# Mutating a nanobody against a Replication protein A OB domain-containing protein

The target was a Replication protein A OB domain-containing protein from Brassicaceae, possibly a single domain of it.

Target sequence: MKTSEQIPNLSHFNLSHFPDILSQSNVDDVFIDILGEIVGMGEITERKYAGHSTKLLDIQLRDLSETIIECTLWENHAEDVQSYVKNNKTGPVILLGSLMRTKKFNGKISVQNSRFSTKLFLNEEDIDEISEFKKG

Starting nanobody: QVKLEESGGGLVQAGRSLRLSCAASEHIDGGAFIGWFRQAPGKERESVAVIDDFYGITSYADSVKGRFTISRDNAKKTLYLQMNSLKPEDTAVYYCAALGLMGGEFDSWGQGTQVTVSS

Co-folded model of the target and the binder:
């Protein structure tokens, strides 16, 4: 039990509840913060078109409401997450993603990193939201 | 589901121009790649021009650089291909495609429009 009298931390996350993400009828191109357990992970794939290529990784995240969302990670974020999961096989992997984007494609809502602004935190114990997620 | 419909193809003399349009049934700015592809008889389908939503850039096959221009109007849900200085080797069925983020599960292709370039 704690009191809420401390001066707010300069780092601040506005976490979106997964059911709320999935219930949006209009997906504006707005940044959100997310927190969930990685419960599924595909393989990094490379899409190549007209002399251009990019890497992506599809994962599934589950929040404390047991709601699962699809998440697509691009380039360095895809590589960082795949590497972490493959190298850290004990216990759950909790992901906090700041400044993520929601997208609707073919009628399905998912999240993805933004091109320049997203930061991902994987089991980062200095982040209270992650530590609290692991207790729930 | 996204439905894509191409138009603007036809028979044209070499050196002339055509503009292809692709109408989409819903917004197509959520895909990984949206663009134009073509397939000549007996050949594999090849990419022609692609807009990459993640990078925010356009890419062209070497064979069409400087001659073709891809563009889109998100408000009208329409993708365009301006084809200038057409050559007989540009003869093909041209397809519009929206290639989704989820391992191809949501890839959408148009039915194609024929472009025939006579010498």
């Amino acid at each position: 039990m704690k009191t809420s009298e401390q001066i707010p931390n300069l780092s601040h996350f506005n976490l979106s509840h997964f059911p709320d993400i999935l219930s949006q009828s209009n997906v504006d191109d707005v940044f959100i913060d997310i927190l969930g357990e990685i419960v599924g992970m595909g393989e990094i794939t490379e899409r190549k078109y007209a002399g251009h290529s990019t890497k992506l990784l599809d994962i599934q995240l589950r929040d404390l409401s047991e709601t699962i969302i699809e998440c697509t990670l691009w380039e360095n974020h895809a590589e960082d997450v795949q590497s972490y999961v493959k190298n850290n096989k004990t216990g759950p992997v909790i992901l906090l993603g700041s400044l993520m984007r929601t997208k609707k494609f073919n009628g399905k809502i998912s999240v993805q990193n933004s091109r320049f602004s997203t930061k991902l935190f994987l089991n980062e114990e200095d982040i209270d939201e992650i530590s609290e997620f692991k207790k729930g | 589901q996204v439905k894509l419909e191409e138009s603007g193809g036809g028979l044209v003399q070499a050196g002339r121009s055509l503009r292809l349009s692709c109408a989409a049934s819903e917004h197509i700015d959520g895909g990984a790649f949206i663009g134009w592809f073509r397939q000549a008889p007996g050949k594999e389908r090849e990419s022609v021009a692609v807009i990459d939503d993640f990078y925010g850039i356009t890419s062209y096959a070497d064979s069409v650089k400087g001659r073709f221009t891809i563009s889109r109007d998100n408000a009208k849900k329409t993708l365009y291909l301006q084809m200038n200085s057409l050559k007989p080797e540009d003869t093909a069925v041209y397809y519009c495609a929206a290639l989704g983020l989820m391992g191809g599960e949501f890839d959408s292709w148009g039915q194609g429009t024929q472009v025939t370039v006579s010498s």

All the structures and binding effects described here were predicted by computation, and none was measured.

## Y55L

The first mutant replaced Y55, in the binder's CDR2, with leucine. The tyrosine had rested against target E75, while its backbone hydrogen-bonded to target R115.

Predicted binding was essentially unchanged, so the starting design remained the current lead. L55 lost both contacts and leaned on target T54 instead, which suggested that an aromatic ring was dispensable here.

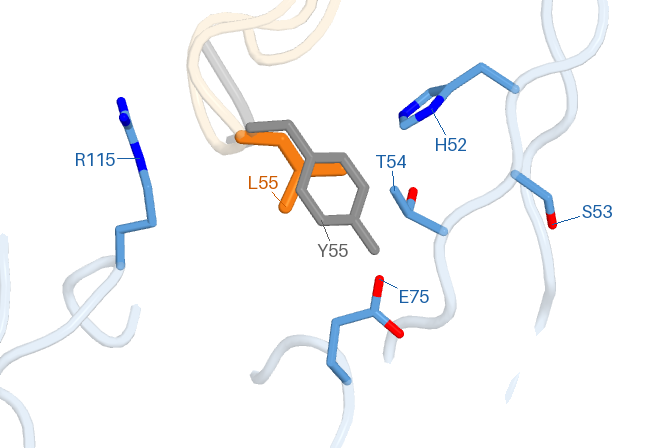
Y55L near target T54, E75 and R115, with the old side chain in gray, the new one in orange and target residues in blue. Here and below, any dashes link polar atoms that lie close in one sampled model; a bond that most other predictions lack is treated as absent in the text.

## E26S, S59W and G100E

This mutant altered all three CDRs. Binder E26 had grazed target N106 and G107, S59 had sat against target A50, and G100 had brushed target R47 and F105.

The combination was predicted to impair binding and was dropped. The model could not place it reliably, leaving no contacts to inspect. A bulky tryptophan at 59 or a charged side chain at 100 may have been hard to accommodate, but neither was tested alone.

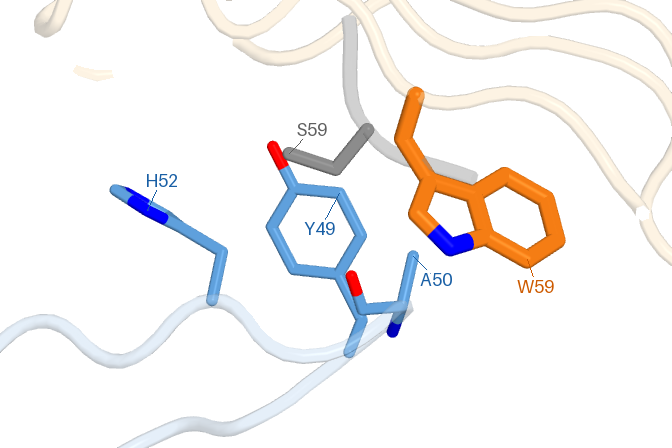
S59W beside target Y49, A50 and H52.

## G30S, A32D and Y55F

In CDR1, G30 had lightly touched target K103, K104 and F105, and A32 had lain against target W74. The third mutation removed the hydroxyl from Y55, the neighbor of target E75 and R115.

By the model, this mutant was about as likely to bind as the current lead, and it was not kept. The S30 backbone hydrogen-bonded to target K103, D32 met target F105, and F55 added target T54 to the tyrosine's contacts. Binder G103 lost its backbone hydrogen bond to target D58, so gains and losses may have balanced.

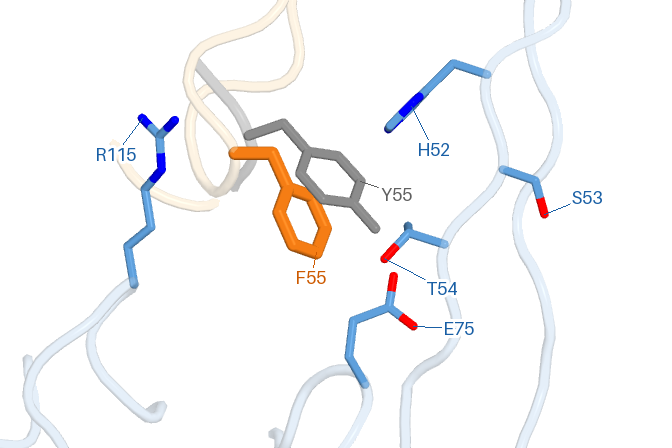
Y55F with target T54, E75 and R115.

## S59L, A98M and L101N

Before these mutations, binder S59 had contacted target A50, while in CDR3, A98 had met target F105 and L101 had met target W74.

They made no appreciable difference to predicted binding, and the current lead stood. L59 lay against target Y49 and H52, and M98 stayed on target F105. N101 kept target W74 and hydrogen-bonded to target K103, as a polar amide can, while binder F33 lost target T54. The site appeared to accept these side chains together without profiting from them.

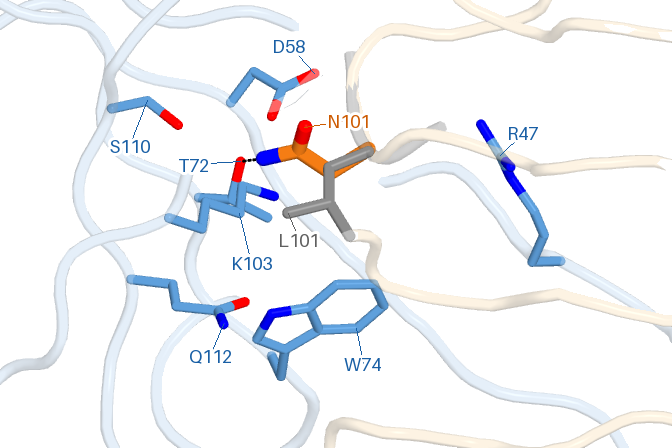
L101N among target T72, W74, K103 and Q112.

## L99I

Binder L99, in CDR3, had packed against target Y49. Isoleucine has the same size and a similar hydrophobic character, but branches closer to the backbone.

The mutation was predicted to improve binding, and this mutant became the current lead. I99 made only glancing contact with target R47, Y49 and F105, so the contacts did not explain the gain. Possibly the β-branched side chain steadied CDR3 in a useful shape.

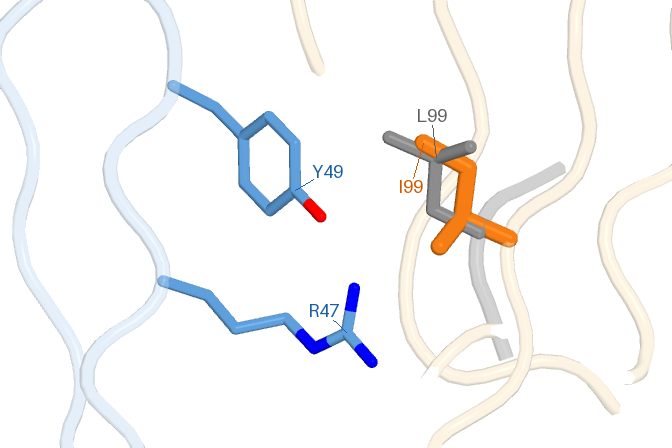
L99I next to target R47 and Y49.

## G103A

This mutation added a methyl group to CDR3 at G103, which in the current lead only skimmed target R47 and D58.

The likelihood of binding stayed level in the model, and glycine was retained. The A103 backbone hydrogen-bonded to target K108, and that of binder G100 to target R47. Binder I28 and A32 gained target F105, while A32 left target W74 and L101 left target K103. The loops seemed to have traded one set of contacts for a comparable one.

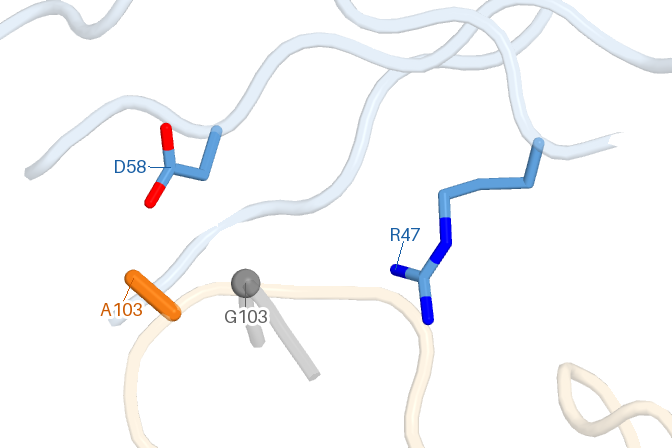
G103A near target R47 and D58.

## D52S, S59R and G100I

In CDR2, D52 had been in faint contact with target H52 and T54, and S59 had rested on target A50. In CDR3, G100 had just reached target F105.

The model found this mutant far less likely to bind and gave it no dependable pose, so it was discarded. Large side chains replacing small ones at 59 and 100 could have crowded the interface, although their effects could not be separated from that of D52S.

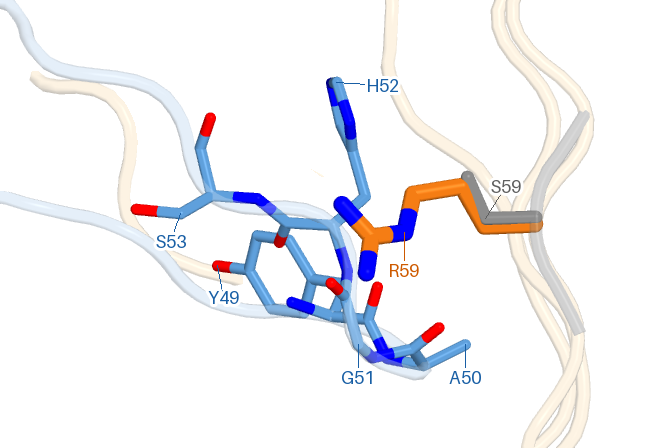
S59R laid onto the earlier design's pose, with target Y49, A50 and H52.

## G30P, A32D and F106P

Binder G30 had skirted target K103, K104 and F105, and A32 had touched target W74. F106, in CDR3, had packed against target F105 and K108, with a backbone hydrogen bond to target N106.

A large drop in predicted binding followed, with no trustworthy complex, and the current lead stayed. A32D had been tolerated in an earlier combination, which cast suspicion on the prolines. Proline restricts the backbone and lacks an amide hydrogen, so either one might have distorted its loop.

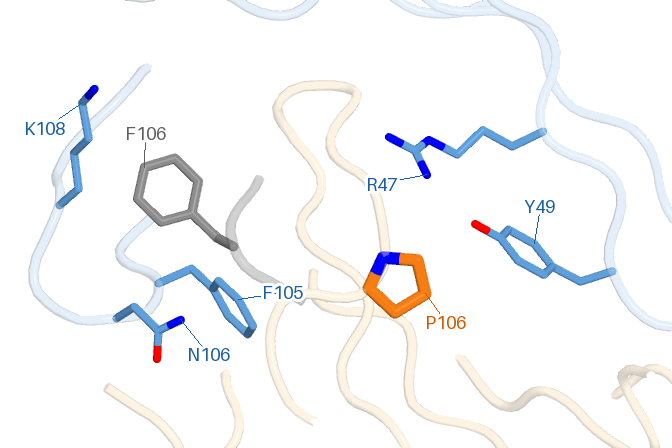
F106P overlaid on the earlier design's pose, beside target F105, N106 and K108.

## G100R

Here a long, positively charged arginine replaced binder G100, which had made only marginal contact with target F105.

This mutant was less likely to bind, by the model, and was set aside. R100 formed a salt bridge with target D58, hydrogen-bonded to target T72 and lay against target F105, but it also approached the positive charge of target K103. Binder L101 shifted from that lysine to target R47 and L56, and M102 lost target E70. Repulsion and a rearranged CDR3 may have outweighed the new bonds.

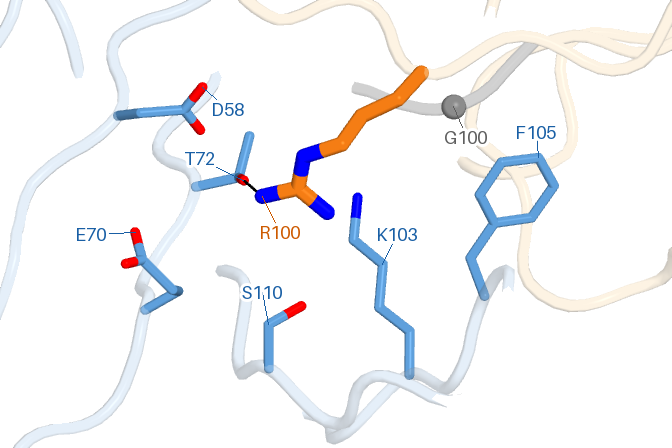
G100R among target D58, T72, K103 and F105.

## G31D

Binder G31, in CDR1, had just brushed target F105 before it was changed to aspartate.

This single mutation was predicted to impair binding severely and was not carried forward. No reliable pose emerged to show why. The loop may have needed a backbone shape that favors glycine, or lacked room for a charged group near the target's aromatic ring.

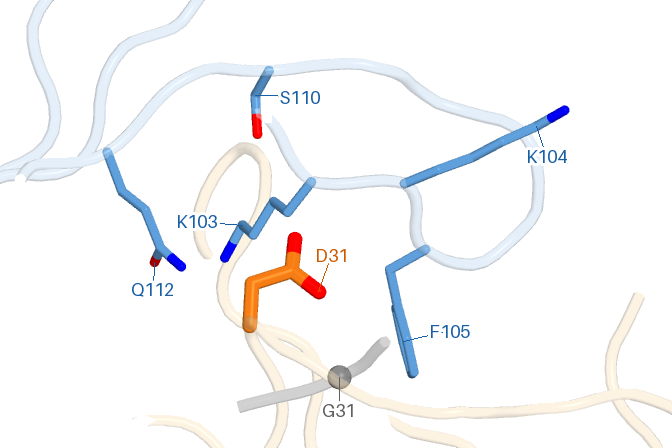
G31D placed on the earlier design's pose, near target K103, F105 and Q112.

## Y55G

In the current lead, binder Y55 lay against target W74, E75 and R115. Glycine removed its side chain entirely.

The model rated the mutant less likely to bind, so tyrosine stayed. G55 scarcely reached target R115. Binder I57 picked up contact with that arginine, while F54 lost its backbone hydrogen bond to it and its packing with target Q112. Since leucine had been tolerated, the likely problem was having no side chain at all, which could also have loosened CDR2.

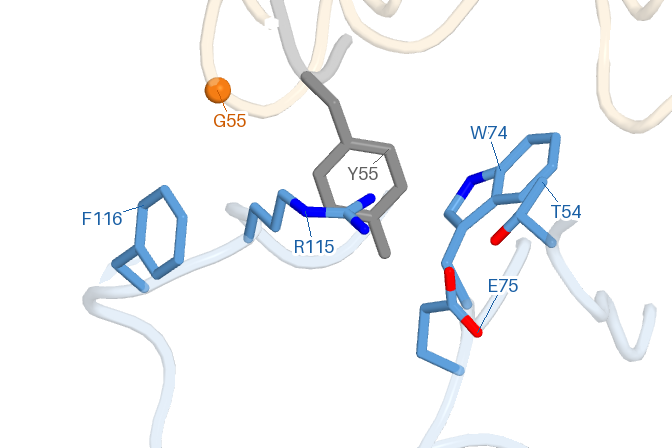
Y55G with target W74, E75 and R115.

## G100Q

Glutamine, long and polar but uncharged, took the place of binder G100 at the edge of target F105.

Predicted binding was impaired, and the mutation was dropped. Q100 packed against target F105, but binder L101 again moved from target K103 to R47 and L56. Binder M102 gained target K103, and A32 lost target W74. The resemblance to G100R suggested that a long side chain here displaced CDR3 even without a charge.

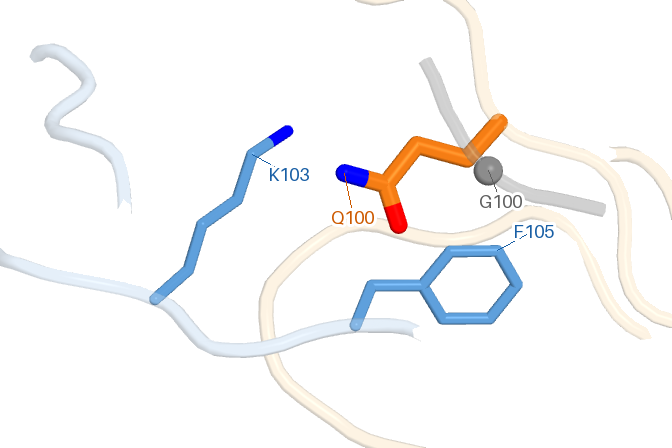
G100Q beside target K103 and F105.

## I99E

This mutation put a negative charge at binder I99, which had been in light contact with target R47, Y49 and F105.

By the model, binding became less likely, and isoleucine was kept. Although glutamate might in principle have paired with target R47, no convincing complex was found. The position probably suited a hydrophobic residue, whether for facing target Y49 or for supporting the binder's own loop.

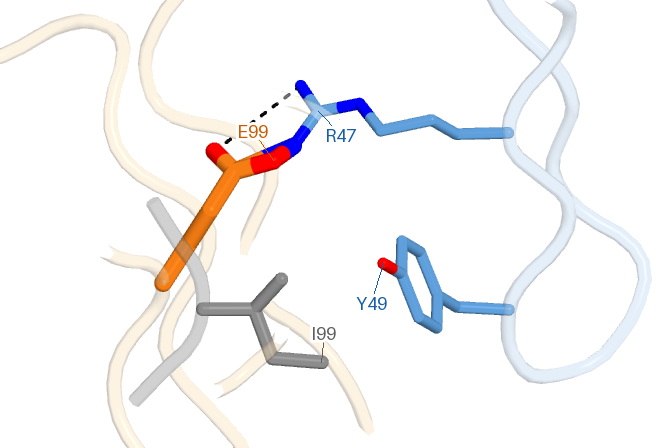
I99E near target R47 and Y49.

## Y55S, G104S and F106K

Binder Y55 had contacted target W74, E75 and R115, and G104 had grazed target R47. F106 had rested on target F105 and K108, its backbone hydrogen-bonded to target N106.

Together the mutations left predicted binding about where it was, and the current lead was retained. S55 and K106 made backbone hydrogen bonds to target R115 and N106, respectively, and S104 hydrogen-bonded to target K108. Among other shifts, the binder's G100 backbone bonded to target R47, while the F54 backbone let go of target R115. New polar contacts may have offset the lost aromatic packing.

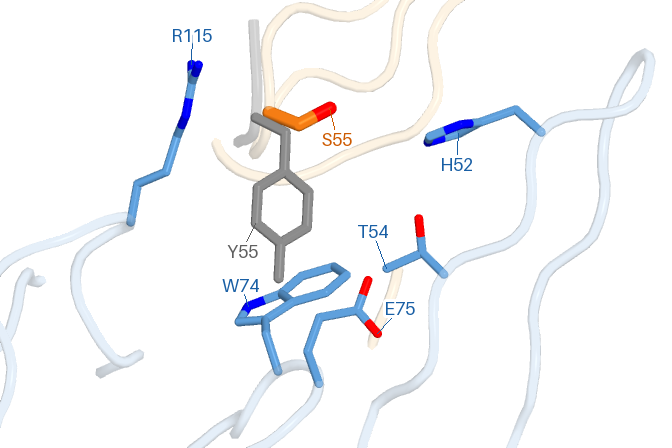
Y55S among target H52, W74, E75 and R115.

## G30E, V50P and Y55E

Binder G30 had lain at the fringe of target K103, K104 and F105. In CDR2, V50 had packed against target Y49, and Y55 against target W74, E75 and R115.

The mutant was much less likely to bind, by the model, and was rejected without a credible pose. Proline could have disrupted the strand leading into CDR2, and E55 might have been repelled by target E75, but no single mutation could be blamed.

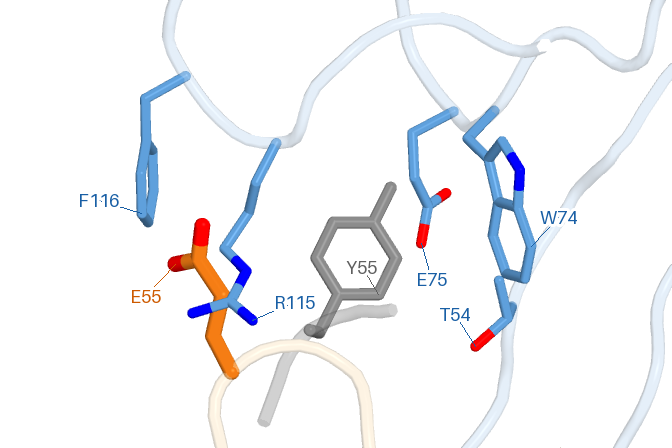
Y55E superimposed on the earlier design's pose, with target W74, E75 and R115.

## G31D, G100Q and F106W

All three binder positions bordered target F105. The glycines had touched it lightly, whereas F106 had packed against it and target K108 and made a backbone hydrogen bond to target N106.

Predicted binding fell sharply, the model settled on no firm placement, and the current lead was unchanged. G31D and G100Q had each been unfavorable alone, and G31D might have sufficed for a loss this large. Little could therefore be inferred about the tryptophan.

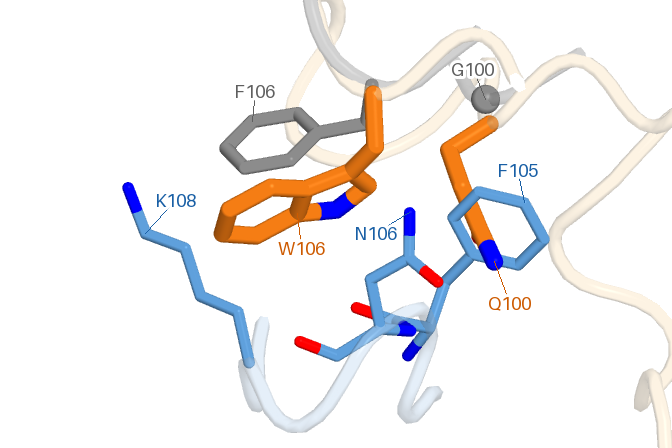
F106W and G100Q laid onto the earlier design's pose, near target F105, N106 and K108.

## D52W, Y55D and G100P

Binder D52 had only skimmed target H52 and T54, Y55 had lain against target W74, E75 and R115, and G100 had brushed target F105.

These mutations were predicted to improve binding greatly, and the mutant became the current lead. W52 spread across target Y49, H52, S53 and T54. D55 hydrogen-bonded to target H52 and, through its backbone, to target R115, despite sitting near the like charge of target E75. P100 packed against target F105 and accepted a backbone hydrogen bond from target R47.

Elsewhere, the binder's G30 backbone bonded to target Q112, A32 moved from target W74 to F105, and F33 gained target L56. Binder F54 lost target Q112 and its backbone bond to target R115.

The broad indole plausibly covered a surface that aspartate had left underused, and compact proline may have stiffened CDR3 where longer side chains had disturbed it. None of the three was tried alone, so the credit belonged to the set.

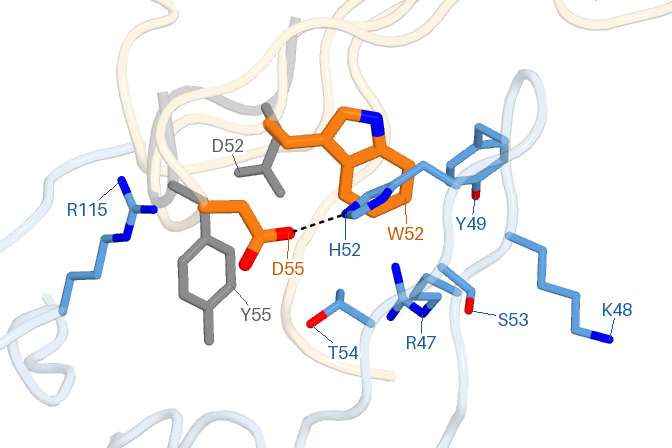
Y55D and D52W with target Y49, H52, S53, T54 and R115.

## The resulting design and what the predictions favored

The best design carried D52W, Y55D, L99I and G100P. By the model, it was far more likely to bind than the starting nanobody, and its interface was predicted with confidence.

Final sequence: QVKLEESGGGLVQAGRSLRLSCAASEHIDGGAFIGWFRQAPGKERESVAVIWDFDGITSYADSVKGRFTISRDNAKKTLYLQMNSLKPEDTAVYYCAAIPLMGGEFDSWGQGTQVTVSS

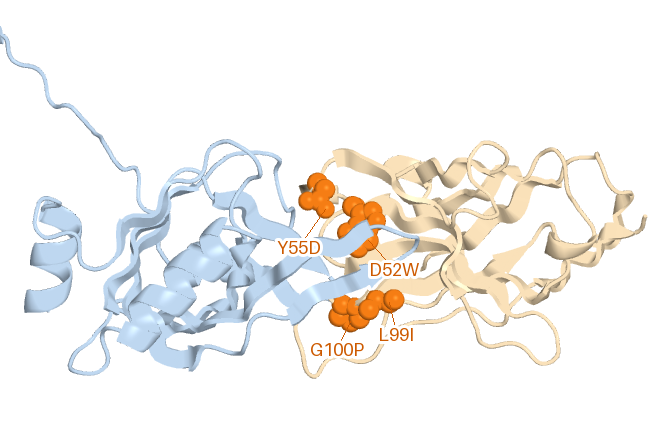
The whole final complex, with the target in pale blue, the binder in pale orange and the side chains that differ from the start as orange spheres.

The predictions favored hydrophobic cover for the target's aromatic residues. Binder F33, F37, V50, W52 and I99 gathered around target Y49, binder V2, A32, A98 and P100 met target F105, and binder F33, F54 and L101 lay against target W74. Polar contacts completed the interface, including CDR3 backbone hydrogen bonds to target R47 and D58 and a salt bridge from binder E105 to target K108.

At binder position 99, the model preferred isoleucine to leucine or glutamate. It also favored, as a group, a large aromatic at 52, a short hydrogen-bonding aspartate at 55 and proline at 100. Position 55 otherwise tolerated several kinds of side chain.

The predictions argued against aspartate in place of binder G31, glycine at 55, a negative charge at 99 and long side chains at 100, even one that formed a salt bridge. Prolines at 30, 50 and 106, and tryptophan or arginine at 59, appeared only in unfavorable combinations, so the case against each was less certain.